The surface this nanobody covers on DNA polymerase III subunit delta, from Gammaproteobacteria, is a patch of loops with parts of helices and strands among them. It mixes small and hydrophobic residues with several charged ones. All structures and binding effects described here come from computation, not measurement.

Target sequence: MSDQAAGLRAWQRQRESWPLLVLGEPRRGALESLLSSLNERSGRRWAPVTLAEAPRAAPGHALLWVESRPVDATLDYRWLKRMAVDVGPLPTLLHLESAAISQARLDNLSVAARRFLGVELSQDPASWLMP

Starting nanobody: EVQLLESGGGEVQPGGSLRLSCAASGFTVSSDQMSWYRQAPGKQREWVSVIRRSGNTFYAESVKGRFTISRDNAKNTLYLQMSSLRAEDTAVYYCVRRAYDRGGGGAGHYAYWGQGTLVTVKP

The two are predicted to dock like this:
Amino acid sequence: MSDQAAGLRAWQRQRESWPLLVLGEPRRGALESLLSSLNERSGRRWAPVTLAEAPRAAPGHALLWVESRPVDATLDYRWLKRMAVDVGPLPTLLHLESAAISQARLDNLSVAARRFLGVELSQDPASWLMP
Amino acid sequence: EVQLLESGGGEVQPGGSLRLSCAASGFTVSSDQMSWYRQAPGKQREWVSVIRRSGNTFYAESVKGRFTISRDNAKNTLYLQMSSLRAEDTAVYYCVRRAYDRGGGGAGHYAYWGQGTLVTVKP
């Protein structure tokens, strides 16, 4: 029962997958946990794609993995700009690696992304799904 | 059943103009983000333009100021008006409906692509 049911659900999930452009460098296990939660809340399966894969996959949504200690202050903006150049601006969900990341940092990024790239950033999945 | 049928491609001289059309059926073009992509011979597909549900439009830097995306909701048709065409614009152009989350999206699909229409800008 369980193996056949699990196989059927996996097959259905593959057929019902929606591409999600993942920006940044998330740890594999942390991304899997996030996607499981997002899948449950949205009622659909998100299949992560890289920026290199995005032109073929034509994703409609993006997620940005925001690092606690980026290599420099421009890292997040550069990911968003690469997205905007390569596949166009997409509604982008911010996932924070740590709760300690300051709101001022996120606000500054959001203003720049909207003003210069046409990218709407959200921390709320509901707003992100319905832009 | 969702269908996207591109037309309007052809040969054109540099500096010329073409209008591409994408007749859609099985959904309403204003209810989704609609995009144009292109693929030149031997190259990867690249994004060209998008029109959002709101009507806001965005363009790749290489075509900005020369191409205009639009839609006609009464005809359920997406357009790409191309002007000041250059040799590097030679490509197969694809109309693309991305998946969306409002109960009208097809299960198991990343995006739905048309068959493409060829634009050739003579050297």

Numbering runs sequentially along each chain and follows no antibody scheme. Every change is in the binder, whose variable loops are CDR1, CDR2 and CDR3. Each mutant is made from the running best and compared with it.

## Mutant 1: positions 101 and 110

The starting design has no reliable placement on the target, so its contacts are unknown. What happens when CDR3 takes Asp101 to Glu and Tyr110 to Arg?

Prediction: The pair is computed to be unfavorable, and the start remains the running best. The mutant cannot be placed reliably either, so no contact explains the result.

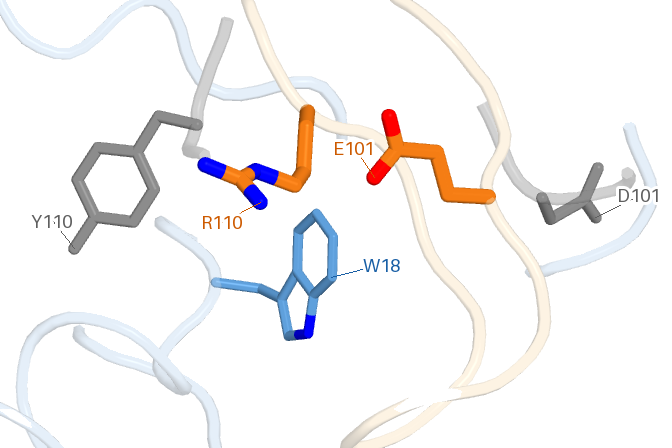
Asp101 to Glu and Tyr110 to Arg near target Trp18, with the old binder overlaid on the new pose, old side chains gray, new ones orange and the target blue. These views use one predicted model apiece and draw its polar contacts as dashes; the text counts only contacts that most of the models share.

## Mutant 2: positions 105 and 107

What if two small CDR3 residues, also without known contacts, grow through Gly105 to Trp and Ala107 to Lys?

Prediction: Predicted affinity falls, and neither change is kept. The binding geometry stays too uncertain to suggest why.

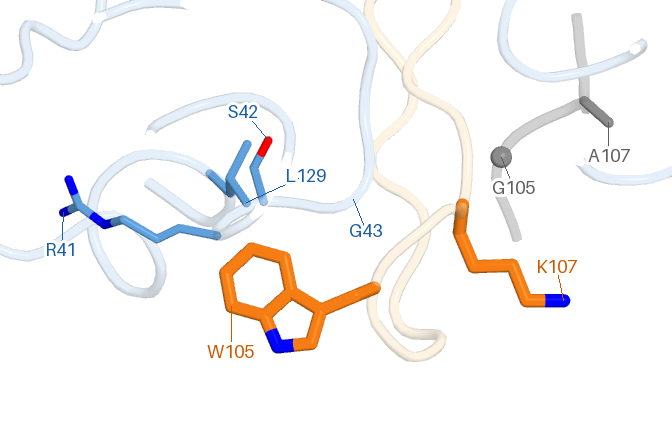
Gly105 to Trp and Ala107 to Lys near target Arg41, Ser42, Gly43 and Leu129, with the old binder overlaid on the new pose.

## Mutant 3: positions 110 and 111

How does the start respond to Tyr110 to Gln and Ala111 to Pro, at CDR3 positions whose partners are likewise unknown?

Prediction: The changes are predicted to stabilize the complex greatly, and this mutant becomes the running best. Gln110 hydrogen-bonds to the backbone of target Ser17, while Pro111 rests on target Ala58. Proline restricts its own backbone and may help set the loop's shape, though neither change is tested alone.

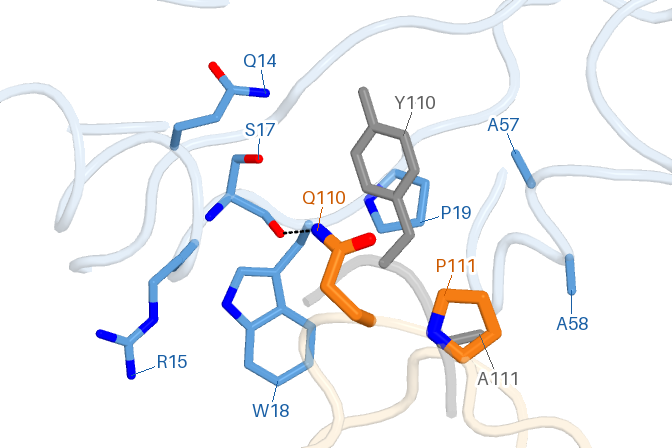
Tyr110 to Gln and Ala111 to Pro beside target Ser17, Trp18, Pro19 and Ala58.

## Mutant 4: positions 58 and 98

In CDR2, Phe58 lies against target Pro89 and Gly118; in CDR3, Arg98 hydrogen-bonds to the backbone of target Val87. What follows from Phe58 to Trp and Arg98 to Tyr?

Prediction: Predicted affinity rises, and both changes carry forward. Trp58 keeps the old partners and adds target Leu117, while Tyr98 lies along target Ala58, Pro59 and Gly60. Binder Gln110 now meets target Trp18, though it and binder Gln33 lose their hydrogen bonds to target backbone. Broad rings probably suit these stretches because small target residues let them approach closely.

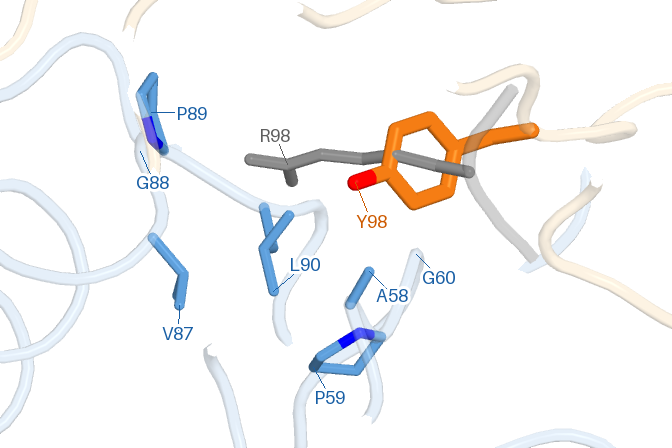
Arg98 to Tyr among target Ala58, Pro59, Gly60 and Val87.

## Mutant 5: positions 102 and 108

Binder Arg102 only grazes target Leu129, as binder Gly108 does target Trp18. What do Arg102 to Gln and Gly108 to Ile do?

Prediction: They are computed to be strongly unfavorable and are dropped. Gln102 finds no lasting partner, although the Ile108 backbone hydrogen-bonds to target Trp18. These contacts do not explain so large a loss; a branched residue may restrict a loop shape that glycine allows.

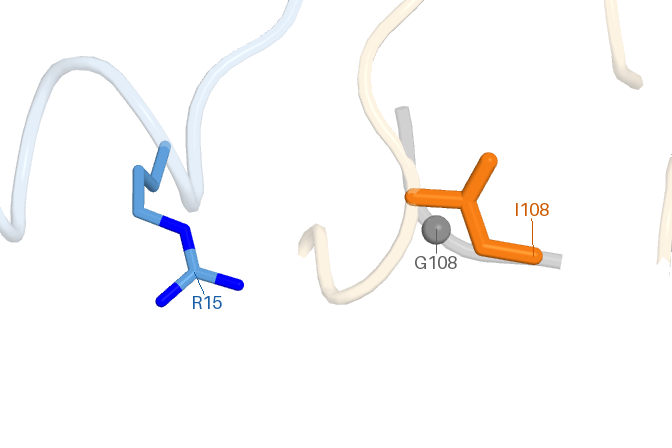
Gly108 to Ile near target Arg15.

## Mutant 6: positions 102 and 109

With binder Arg102 brushing target Leu129 and binder His109 against target Arg15, what comes of Arg102 to Tyr and His109 to Leu?

Prediction: The pair is predicted to destabilize the complex, so the running best stands. Tyr102 meets target Met130, and Leu109 contacts target Gly60 and His61, its backbone hydrogen-bonding to the latter. Further contacts appear elsewhere, leaving the loss without a clear structural cause.

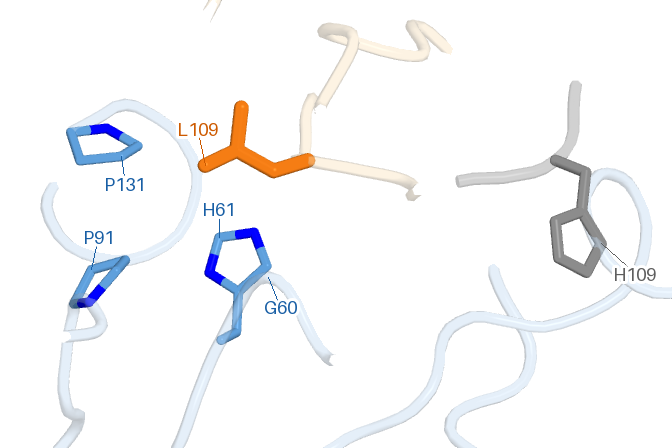
His109 to Leu near target Gly60, His61, Pro91 and Pro131, with the old binder overlaid on the new pose.

## Mutant 7: positions 52 and 108

Arg52 in CDR2 hydrogen-bonds to the backbone of target Gly118, while binder Gly108 skims target Trp18. How do Arg52 to Met and Gly108 to Trp fare?

Prediction: Predicted affinity falls sharply, and the mutant is set aside. It no longer has a dependable position on the target. Methionine cannot donate arginine's hydrogen bond, and tryptophan may crowd the loop; either could be responsible.

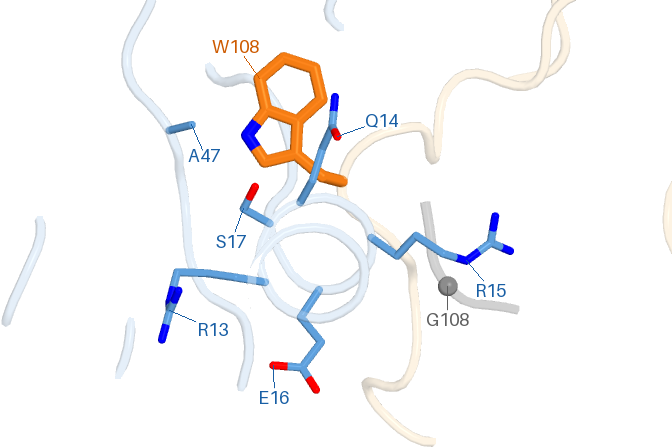
Gly108 to Trp near target Arg13 through Ser17, with the mutant overlaid on the earlier pose.

## Mutant 8: positions 100 and 102

Binder Tyr100 sits against target His61 and Pro131, and binder Arg102 still grazes target Leu129. What is the effect of Tyr100 to Arg with Arg102 to Glu?

Prediction: Predicted affinity is essentially unchanged, and the running best stays. Arg100 contacts target Met130 and hydrogen-bonds through its backbone to target Arg44, while Glu102 meets target Trp18. The new contacts may roughly offset those given up.

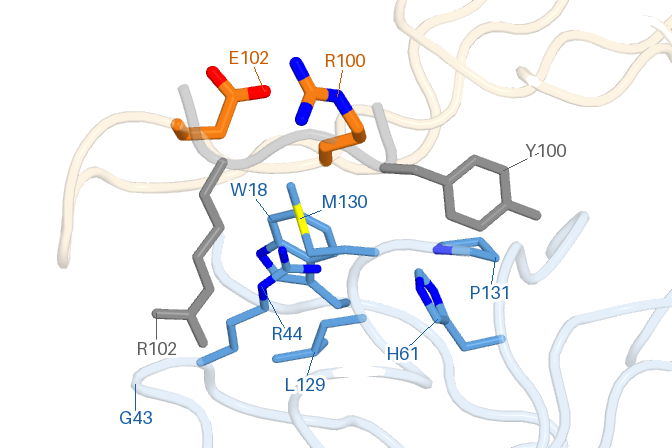
Tyr100 to Arg and Arg102 to Glu among target Trp18, Arg44, His61, Met130 and Pro131.

## Mutant 9: positions 33 and 100

Gln33 in CDR1 hardly reaches target Leu90, and binder Tyr100 rests on target His61 and Pro131. What if Gln33 to Arg accompanies Tyr100 to Arg?

Prediction: This combination is computed to be favorable and becomes the running best. Arg33 hydrogen-bonds to the backbone of target Gly60 and lies against that residue and target Pro91. Arg100 has no persistent contact, while binder Tyr98 gains a hydrogen bond to the backbone of target Ala58. Arg33 seems the likelier contributor, since its long chain can pack while carrying a donor to the target backbone.

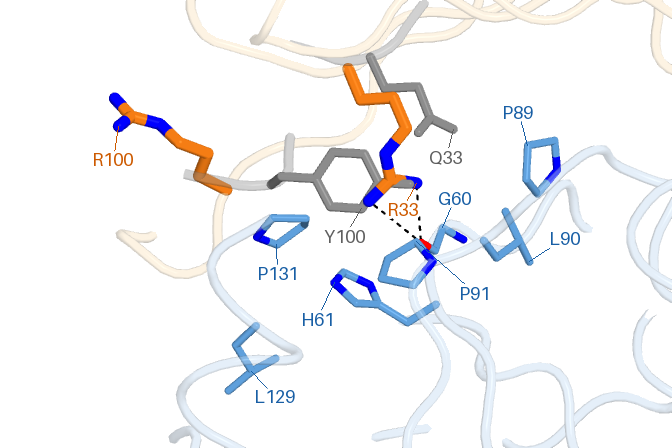
Gln33 to Arg and Tyr100 to Arg near target Gly60, His61, Leu90, Pro91 and Pro131.

## Mutant 10: positions 33 and 101

Binder Arg33 now spans target Gly60 and Pro91, whereas binder Asp101 lightly touches target Trp18 and Arg44. Where do Arg33 to Tyr and Asp101 to Glu lead?

Prediction: Predicted affinity falls, and both are discarded. Tyr33 preserves the interactions with target Gly60 but misses Pro91, and Glu101 remains peripheral. Binder Gln44 and Arg45 also lose contacts with target Pro55 and Arg56, respectively. The rigid ring may fit this spot less well than a flexible arginine.

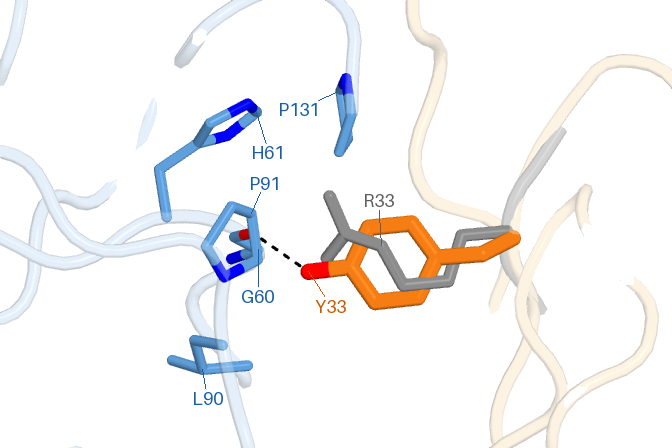
Arg33 to Tyr beside target Gly60, His61 and Pro91.

## Mutant 11: positions 104 and 110

Binder Gly104 has no regular partner, and binder Gln110 leans on target Trp18. What results from Gly104 to Asp and Gln110 to Tyr, the starting residue there?

Prediction: Together they are predicted to stabilize the complex, and both are kept. Asp104 forms a salt bridge with target Arg44, and Tyr110 covers target Trp18 and Pro19. Among other rearrangements, binder Trp47 reaches target Asp86 and binder Asp101 reaches target Arg13. Charge pairing and ring packing could both help. With tyrosine restored, Pro111 looks the more plausible source of mutant 3's gain.

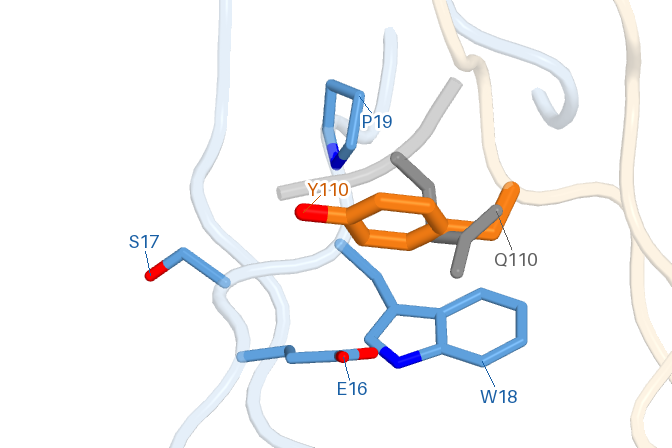
Gln110 to Tyr beside target Glu16, Ser17, Trp18 and Pro19.

## Mutant 12: positions 98 and 110

Binder Tyr98 contacts target Ala58 and Gly60, hydrogen-bonding to the former's backbone, and binder Tyr110 covers target Trp18 and Pro19. What about Tyr98 to Trp and Tyr110 to Val?

Prediction: The mutant is computed to be highly unfavorable and goes no further. The binder shifts on the target. Trp98 touches target Pro59 and Gly60 but loses Ala58, and Val110 retains only target Trp18. Tyrosine's hydroxyl at 98 and its reach at 110 may both be missed.

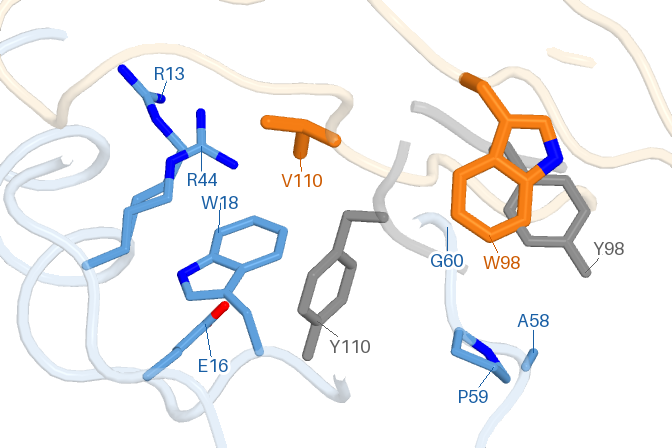
Tyr98 to Trp and Tyr110 to Val near target Trp18, Ala58, Pro59 and Gly60.

## Mutant 13: positions 98 and 111

Binder Tyr98 and Pro111 share target Ala58, and also touch target Gly60 and Pro19, respectively. What happens on returning to the starting residues with Tyr98 to Arg's reversion alongside a new change, Pro111 to Ser?

Prediction: Predicted affinity falls steeply, leaving the running best in place. No trustworthy binding geometry remains. Removing both rings around target Ala58 may take away an anchor for CDR3.

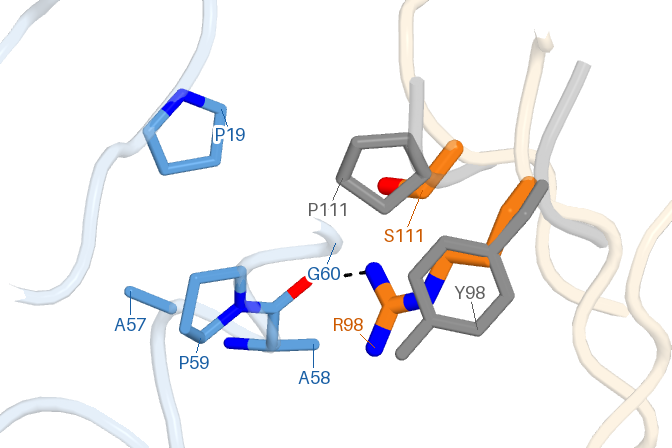
Tyr98 to Arg and Pro111 to Ser near target Pro19, Ala58 and Gly60.

## Mutant 14: positions 33 and 58

Binder Arg33 hydrogen-bonds to target Gly60 and touches target Pro91; binder Trp58 lies over target Pro89 and Gly118. How do Arg33 to Ala and Trp58 to Tyr compare?

Prediction: They are predicted to destabilize the complex and are not retained. Ala33 makes no sustained contact, whereas Tyr58 keeps tryptophan's partners. Binder Tyr98 also loses its hydrogen bond. The contacts point toward the shortening at 33, though the smaller ring may contribute.

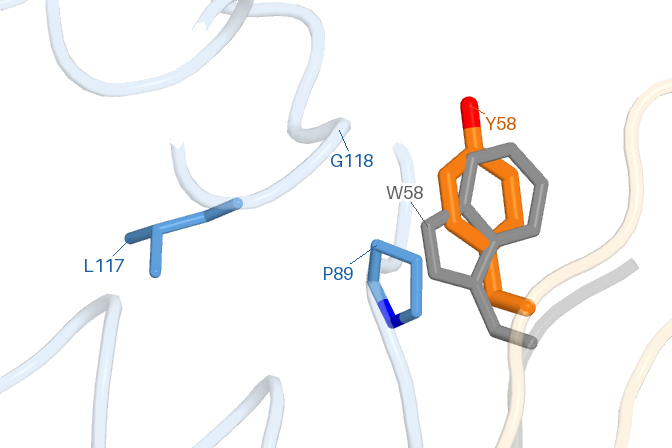
Trp58 to Tyr beside target Pro89, Leu117 and Gly118.

## Mutant 15: positions 33 and 96

Binder Arg33 engages target Gly60 and Pro91, while binder Val96 just brushes target Ala58. What do Arg33 to Ser and Val96 to Ala bring?

Prediction: The pair is computed to be very unfavorable and is rejected. The binder can no longer be positioned with confidence. Serine probably lacks arginine's reach, but the milder loss with Ala33 suggests that Val96 may matter too, perhaps by supporting the base of CDR3.

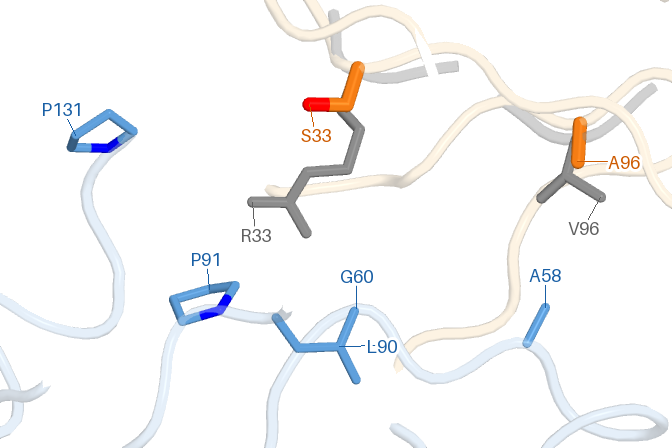
Arg33 to Ser and Val96 to Ala near target Ala58, Gly60 and Pro91, with the mutant overlaid on the earlier pose.

## Mutant 16: positions 58 and 109

Binder Trp58 covers target Pro89 and Gly118. Binder His109 by now nestles against target Gly60, His61 and Pro131, with hydrogen bonds to His61 and Pro131. What follows from Trp58 to Leu and His109 to Tyr?

Prediction: These changes are predicted to destabilize the complex severely, so neither stays. Leu58 loses target Gly118. Tyr109 keeps the packing and its backbone bond to target His61, but lacks histidine's bond to the backbone of target Pro131. Binder Asp101 also loses a salt bridge with target Arg13. Reduced flat surface and lost polar contacts probably add up.

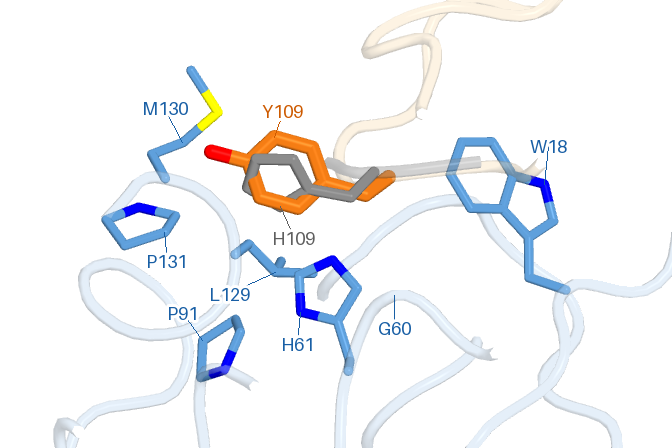
His109 to Tyr among target Gly60, His61, Pro91 and Pro131.

## Mutant 17: positions 101 and 110

Binder Asp101 forms a salt bridge with target Arg13, and binder Tyr110 rests on target Trp18 and Pro19. How do Asp101 to Glu and Tyr110 to Arg behave in this setting?

Prediction: Predicted affinity falls, as in mutant 1, and the running best holds. Glu101 leaves target Arg13 for Trp18. Arg110 contacts target Glu16 and Trp18 and hydrogen-bonds to the backbone of target Arg15, but misses Pro19. The salt bridge from binder Asp104 to target Arg44 also breaks, suggesting that the loop's acids need precise placement.

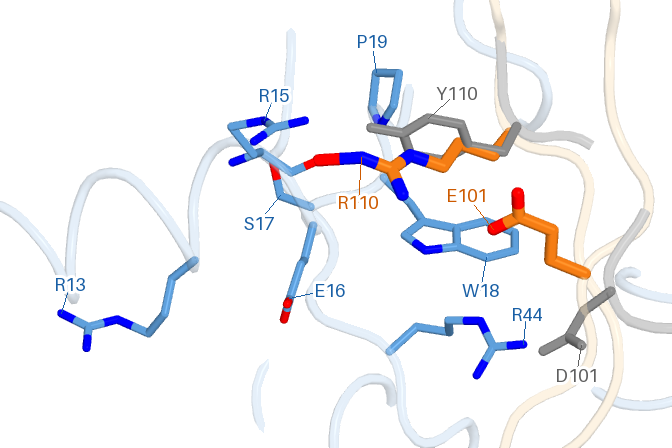
Asp101 to Glu and Tyr110 to Arg among target Arg13, Arg15, Glu16, Trp18, Pro19 and Arg44.

## Which design ranks highest?

Mutant 11 is the overall best, with a confidently modelled interface and predicted affinity far above that of the start. It carries Gln33 to Arg, Phe58 to Trp, Arg98 to Tyr, Tyr100 to Arg, Gly104 to Asp and Ala111 to Pro.

Final nanobody: EVQLLESGGGEVQPGGSLRLSCAASGFTVSSDRMSWYRQAPGKQREWVSVIRRSGNTWYAESVKGRFTISRDNAKNTLYLQMSSLRAEDTAVYYCVRYARDRGDGGAGHYPYWGQGTLVTVKP

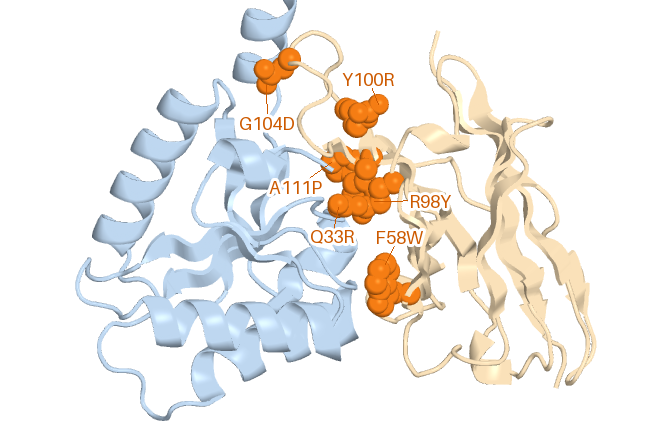
The whole final complex, with the target pale blue, the binder pale orange and side chains that differ from the start as orange spheres.

## What does this target want from a binder?

The predictions favor rings against the target's prolines and small residues: binder Trp58 on target Pro89 and Gly118, binder Tyr98 and Pro111 around target Ala58, and binder Tyr110 on target Trp18 and Pro19. The binder's framework extends this packing through Tyr37, Arg45, Trp47 and Trp113, none of which is varied.

They also favor side chains that donate hydrogen bonds to target backbone, with binder Arg33, Arg52 and His109 reaching target Gly60, Gly118 and Pro131, respectively. Short acids at binder positions 101 and 104 pair with target Arg13 and Arg44.

Because the changes come in pairs, each single-position preference is an inference. On the binder, the predictions argue against bulk at 108, small residues at 33, shrinking Val96, and replacing Arg52, His109 or the rings at 58, 98, 110 and 111. Position 100 appears more tolerant, and added contacts alone do not ensure higher predicted affinity.